A cysteine on a helix near the C-terminus of the target, a winged helix-turn-helix transcriptional regulator from Gemmatimonadota, sits among the aliphatic side chains of the site considered here. Lysine and arginine residues border this nonpolar patch, and an 80-residue minibinder is modelled with two helices lying across it.

Target sequence: MSGVPVESESPHVKETARMLRCLGHPVRLCILDLLERRGELTVGEIHDALDLEQAAASQHLNLMRDRGILARRKEGVNAYYRIGDDRALKVLACIRSGQP

Starting binder sequence: SKEERKRIFRKMYEILAALFEILTTAKEIVEEEIKRAEKRGDEKTKEILERLLKNLNKGGFRILSATIALNKLEEEEEEQ

The predicted pose of the binder on its target:
Amino acid sequence: MSGVPVESESPHVKETARMLRCLGHPVRLCILDLLERRGELTVGEIHDALDLEQAAASQHLNLMRDRGILARRKEGVNAYYRIGDDRALKVLACIRSGQP
Amino acid sequence: SKEERKRIFRKMYEILAALFEILTTAKEIVEEEIKRAEKRGDEKTKEILERLLKNLNKGGFRILSATIALNKLEEEEEEQ
């Protein structure tokens, strides 16, 4: 008898692992921080604010949306992104409050 | 083998995630106990719990830093 019960038999832990894997990237953390501060932004606003090429920003945003971290809505020709998962806010809190 | 290495990386992420979830639960419990200590005027307990919360936040930052390092290592392995 032995393993850590949380490790392998919890669907919750596996979901958290996918979220952490996605958010364990400097650019995606910057996107998360930007959206928390400013709310909802278009792809253009995000890539301009972070000085990213549009294709790179789109790839990060699509991945974060596919993981449920961000939500997207379309209005006309623009796609707007916002934070869509409260658990991502807990990651952000650790960044802001836990830095040495 | 590549499959064995992928399984090891997956387990490392799951361990980090398990640690993060335990830490988050601990933070929530501490936050509730801070509220209770404040309502009853127990400033000594509140101060101790606030220091604990600060350390839990530092732990969360370390778990995230480890995850970033793990992502970078996994990316390097895939490029070889």
């Amino acid at each position: 008898m032995s393993g850590v019960p949380v490790e392998s038999e919890s669907p919750h832990v596996k979901e958290t692992a996918r979220m952490l894997r996605c958010l364990g990237h400097p650019v995606r953390l910057c996107i998360l921080d930007l959206l928390e501060r400013r709310g909802e932004l278009t792809v253009g606003e995000i890539h301009d604010a972070l000085d990213l090429e549009q294709a790179a920003a789109s790839q990060h945003l699509n991945l974060m949306r596919d993981r449920g971290i961000l939500a997207r809505r379309k209005e006309g020709v623009n796609a707007y992104y916002r934070i869509g998962d409260d658990r991502a806010l807990k990651v952000l809190a650790c960044i802001r409050s836990g830095q040495p | 083998s590549k499959e064995e290495r992928k399984r090891i990386f997956r387990k490392m992420y799951e361990i980090l995630a398990a640690l993060f979830e335990i830490l988050t639960t601990a933070k929530e419990i501490v936050e509730e106990e801070i509220k209770r200590a404040e309502k009853r005027g127990d400033e000594k307990t509140k101060e101790i719990l606030e220091r604990l919360l600060k350390n839990l936040n530092k732990g969360g930052f370390r778990i995230l830093s480890a995850t970033i390092a793990l992502n970078k290592l996994e990316e390097e392995e895939e490029e070889q």

All structures and outcomes described here are computed, and none rests on a measurement of binding.

On helix 1 of the starting binder, F20 nestles among target L20, K90, V91 and the cysteine, C94, while E21 meets target H12, V13 and T16. On helix 2, F61 and L64 cover target I95 and its surroundings. Binder K11, E28 and E74 form salt bridges with target E7, K90 and R21, respectively. Each round applies substitutions to the incumbent, the best design so far, and is judged against it.

Round 1 introduces E21I, and the modelled interaction gets stronger. The glutamate hydrogen bonds to target H12 and T16; isoleucine gives up those bonds but still rests against both residues and V13. Binder E14 also comes into contact with target V13. A nonpolar side chain plausibly fills this spot without the cost of stripping water from a carboxylate. The substitution is carried forward.

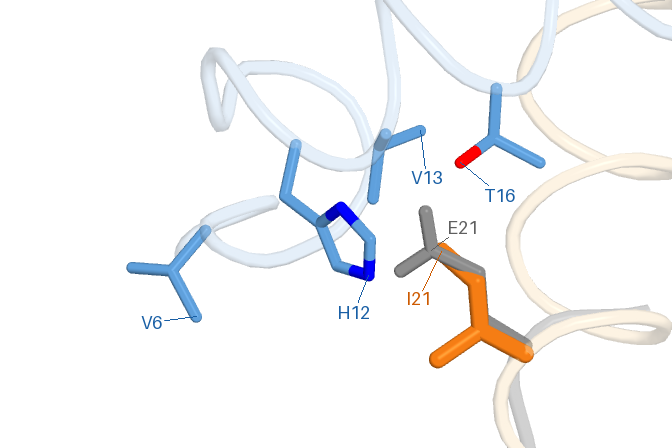
E21I beside target H12, V13 and T16, with the old side chain in gray, the new one in orange and target residues in blue. Each close-up shows one of several predicted models, with close polar atoms joined by dashes; a bond that most other predictions lack is treated as absent in the text.

In round 2, E14D is predicted to be tolerated, with no clear gain. The shorter acid on helix 1 still touches target V13 and adds a salt bridge to target K14, while binder K58 reaches target G98. Competition from water may leave such an ion pair worth little. The incumbent stands.

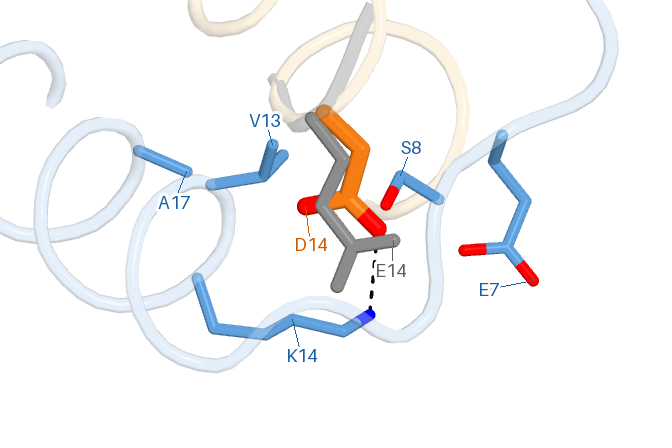
E14D with target S8, V13 and K14 nearby.

Round 3 combines E28A/I68K/N71P/E74R and comes out far behind in the prediction. The variant cannot be placed reliably on the target, so only the old contacts offer clues. The substitutions remove the acids paired with target K90 and R21, the isoleucine against target G24, and the asparagine that hydrogen bonds to the backbone of R21 and G24. Proline may also distort helix 2. No single cause can be isolated, and the set is discarded.

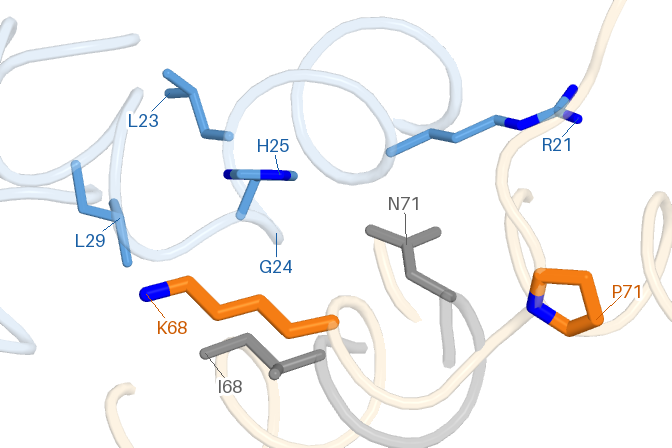
I68K and N71P laid onto the earlier design's pose, near target R21, G24 and H25.

With N57H in round 4, the modelled interaction gets weaker. The histidine on helix 2 keeps the asparagine's contact with target S97 and adds a hydrogen bond to it, but binder F61 loses touch with target Q99 and P100. The new bond apparently fails to repay the lost packing, and N57 stays.

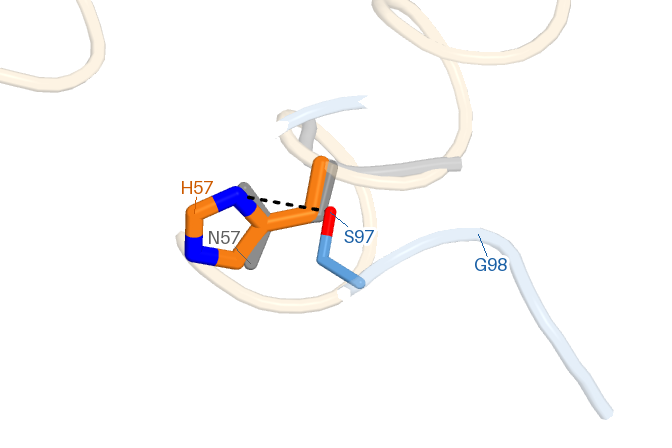
N57H next to target S97 and G98.

F20W/N71F, in round 5, is predicted to be damaging and is not kept. Tryptophan retains target V91 and C94 but loses L20 and K90. Phenylalanine at 71 lies against target G24 and H25, with a side chain that cannot make the asparagine's hydrogen bonds. Binder L64 gains target C94, yet binder E14, T24 and N57 lose their packing. An oversized ring, the missing bonds or both could be responsible.

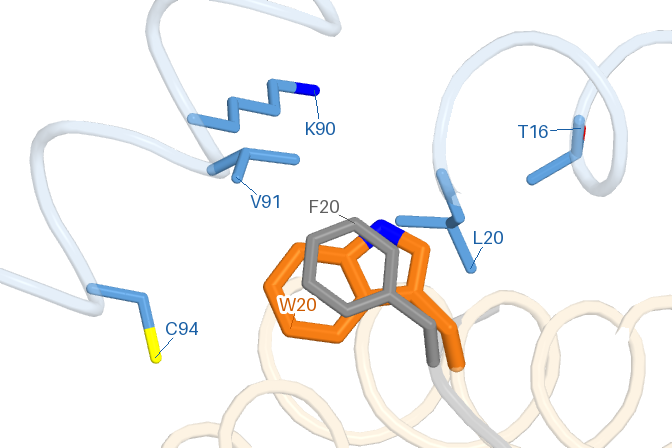
F20W among target L20, K90, V91 and C94.

Round 6 makes A18E/T24S/F61L/E74K, which comes out behind in the prediction. Binder E18 and N57 gain contact with target V13 and C94, respectively. However, S24 only grazes target K90, and L61 keeps target G98 without reaching Q99 or P100. At 74, a positive charge now sits beside target R21 where there was a salt bridge. That repulsion is a plausible contributor, though it is not tested alone. The incumbent is unchanged.

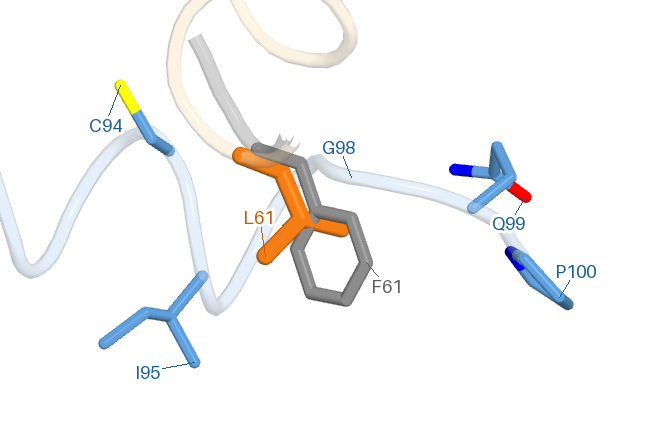
F61L alongside target I95, G98, Q99 and P100.

For F20I/L64P in round 7, the modelled interaction gets far weaker, and no dependable arrangement of the complex emerges. In the incumbent, F20 and L64 converge on target V91 from separate helices, with L64 also touching I95. Removing the ring while putting proline into helix 2 probably undermines this nonpolar centre. Neither substitution is retained.

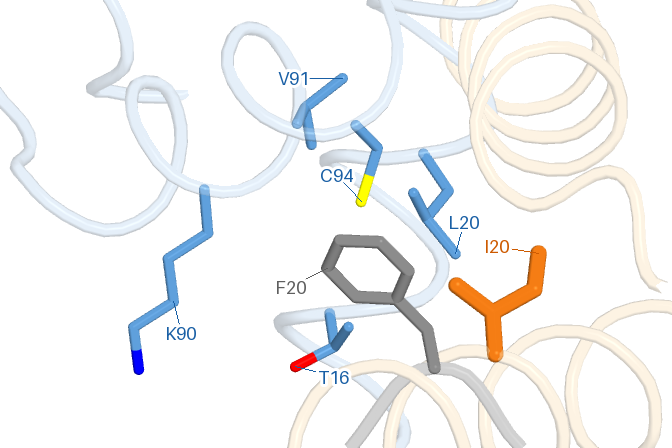
F20I superimposed on the earlier design's pose, with target L20, K90, V91 and C94.

Round 8 brings N57Y/K58R, a pair predicted to be advantageous. Where asparagine meets only target S97, tyrosine extends over A93 and C94 as well. Arginine settles against target G98, which the lysine only brushes, and binder K54 gains a hydrogen bond to the backbone of target S97. Fuller coverage of the end of this target helix may explain the gain. Both substitutions enter the incumbent.

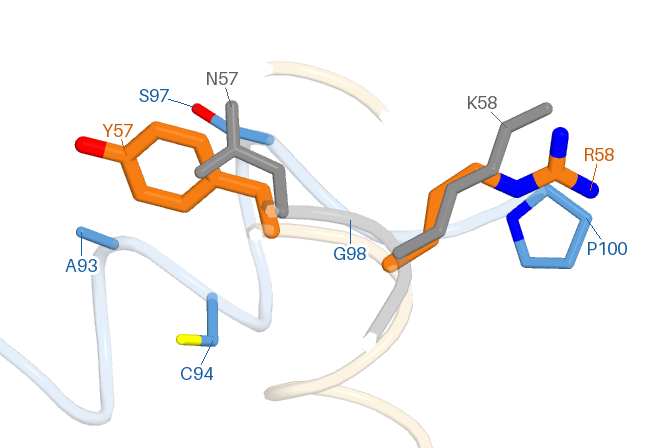
N57Y and K58R facing target A93, C94, S97 and G98.

In round 9, E14Y/F20I/F61W/E74H falls far behind in the prediction and is dropped. Y14 spreads over target S8, V13, K14 and A17, and W61 hydrogen bonds to the backbone of target I95 but leaves G98 through P100. I20 loses target K90 and V91, and binder T24 and E28 also let go of K90. H74 scarcely reaches target R21, although binder E78 takes over the salt bridge. The losses around the centre of the site seem to outweigh the additions.

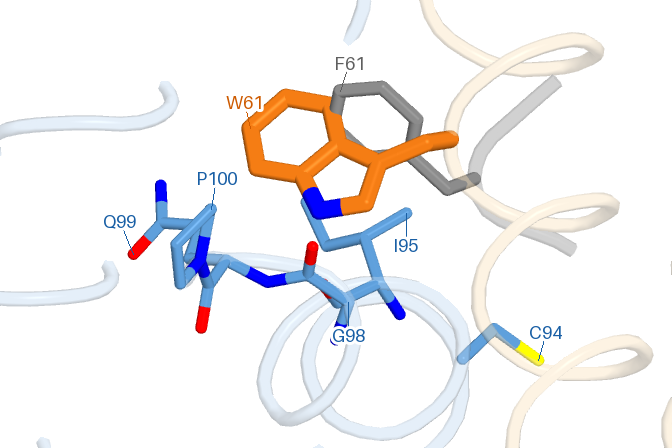
F61W with target C94, I95, G98, Q99 and P100.

K11R/Y57L leaves the modelled interaction about the same in round 10. Arginine on helix 1 does not maintain the lysine's salt bridge with target E7, while leucine covers target A93, C94 and S97 as tyrosine does. Unless the effects cancel, that bridge matters little and position 57 needs no aromatic ring. The incumbent keeps K11 and Y57.

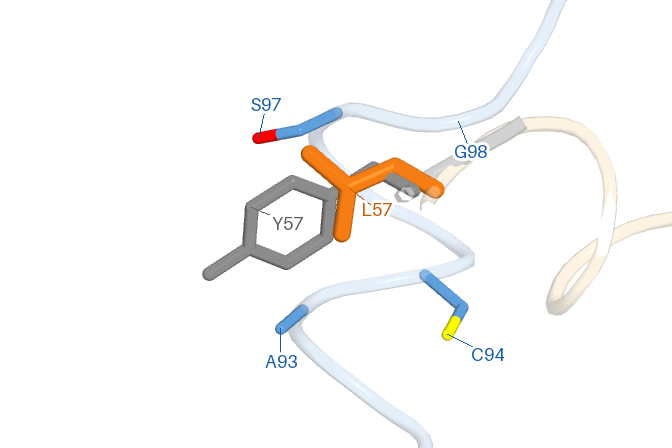
Y57L against target A93, C94 and S97.

Round 11 applies E14D/F61L/L64I/T67V and comes out ahead in the prediction. D14 adds contact with target S8 and a salt bridge to target K14. On helix 2, L61 keeps target I95, G98 and Q99 but not P100; I64 keeps target V91 and I95 but not L29; and V67 replaces a hydroxyl with a methyl group beside target L20. Binder K54 gains a hydrogen bond to the backbone of target Q99. The aliphatic face may fit more snugly, but E14D alone was neutral and F61L belonged to a losing set, so credit goes only to the combination, which becomes the incumbent.

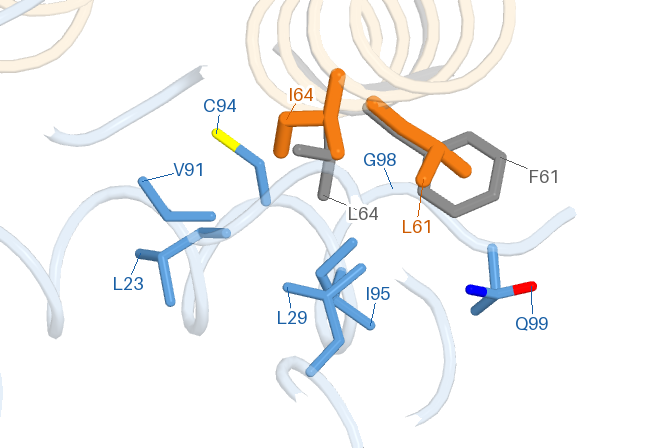
F61L and L64I near target L29, V91, I95, G98 and Q99.

Y13L/F20V/G60M/I64V, in round 12, is predicted to be severely damaging. L13 adds target A17 to its contact with R21, and M60 reaches target C94. Meanwhile V20 holds only target L20 and V64 only I95, so both abandon V91. Binder Y57 also loses target A93, and K54 its bond to Q99. The smaller side chains probably leave the centre underfilled, and the variant is set aside.

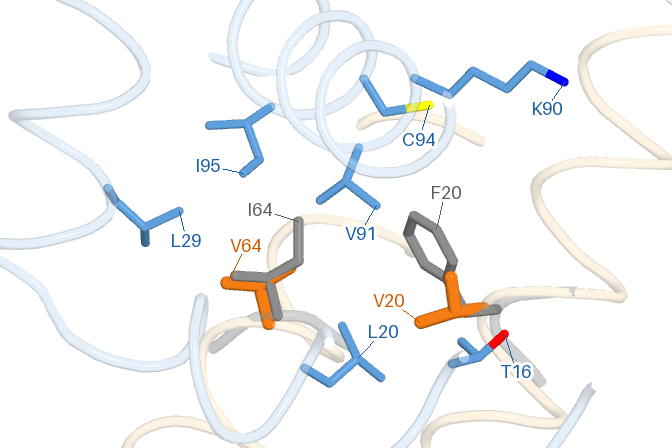
F20V and I64V around target L20, V91, C94 and I95.

Round 13 tries I21S/I22V/R58N/E74F, and the modelled interaction gets much weaker. Serine gives up target H12 and V13 and hardly meets T16, while position 22 shifts from target V6 to V4. N58 leaves target G98, F74 cannot form the salt bridge with target R21, and binder K54 loses its hydrogen bonds to the target backbone. With losses on both helices, the blame cannot be apportioned. The incumbent remains.

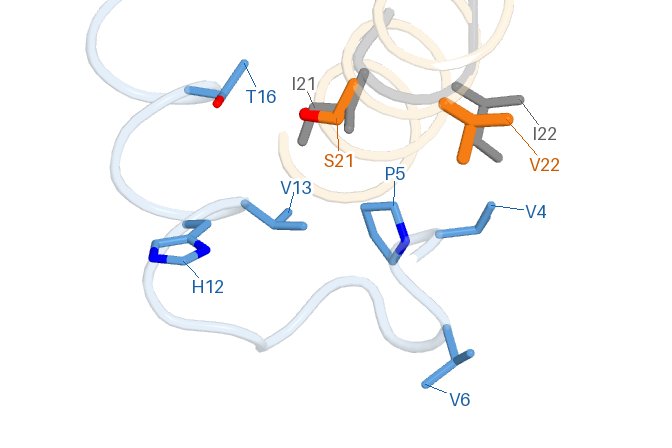
I21S and I22V beside target V4, V6, H12, V13 and T16.

In round 14, E28D draws level in the prediction and is not adopted. Aspartate, one methylene shorter, no longer holds the salt bridge from helix 1 to target K90, which suggests that this ion pair contributes little.

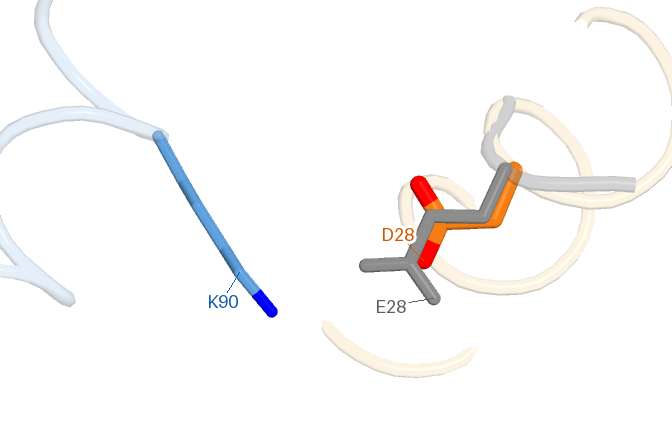
E28D and target K90.

F9Y/L70I is predicted to be tolerated in round 15, without displacing the incumbent. Position 9 on helix 1 and position 70 on helix 2 make no lasting contact with the target before or after, consistent with the unchanged result.

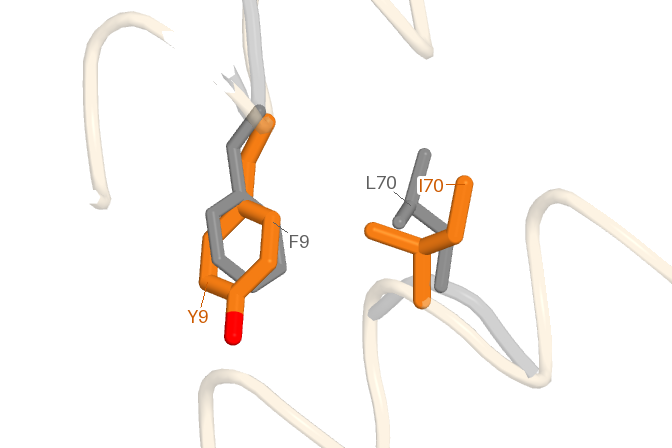
F9Y and L70I, with no target residue close enough to be drawn.

Round 16 introduces Y13R, and the design comes out behind in the prediction. The tyrosine on helix 1 lies against target R21. Arginine keeps that contact but brings its own positive charge close, so repulsion is the likely cost. Y13 is retained.

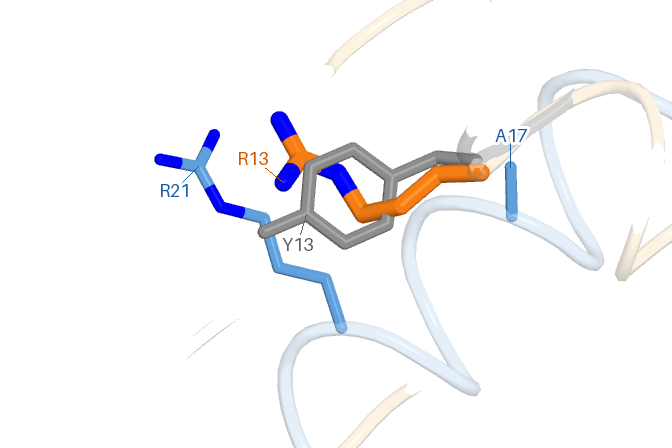
Y13R next to target A17 and R21.

The best design overall is the incumbent from round 11. It carries E14D/E21I/N57Y/K58R/F61L/L64I/T67V, finishes far ahead of the starting binder in the prediction, and has a confidently modelled interface.

Final binder sequence: SKEERKRIFRKMYDILAALFIILTTAKEIVEEEIKRAEKRGDEKTKEILERLLKNLYRGGLRIISAVIALNKLEEEEEEQ

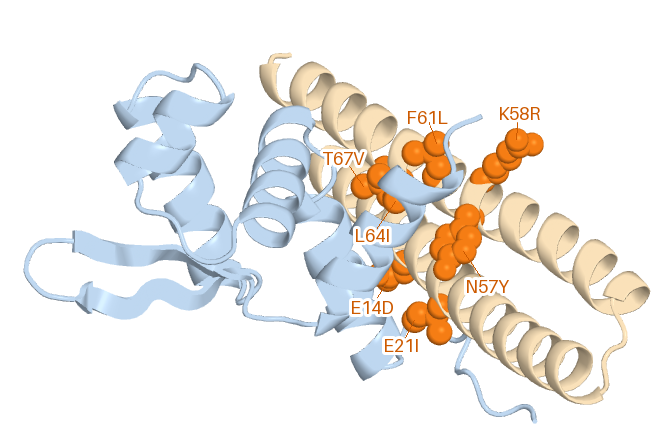
The whole final complex, with the target in pale blue, the binder in pale orange and side chains that differ from the start as orange spheres.

Against this target, the predictions favor a well-filled nonpolar centre. Binder F20 spans target L20, K90, V91 and C94, and every variant replacing it fares worse, although each carries other substitutions too. Aliphatic residues at binder 61, 64 and 67 extend that surface over target I95, V91 and L20. Isoleucine at 21, against target H12, V13 and T16, is the one gain traced to a single substitution. Tyrosine or leucine at 57 suits target A93, C94 and S97, with binder R58 alongside on G98.

At the rim, the favored design hydrogen bonds to the target backbone through K54 and N71, and flanks target R21 with Y13 and the acidic E74. Salt bridges to target E7, K14 and K90 appear optional. The predictions argue against histidine at 57 and positive charge beside target R21 and, on the evidence of combined substitutions only, against proline in helix 2 or smaller side chains at binder 20, 21 and 64.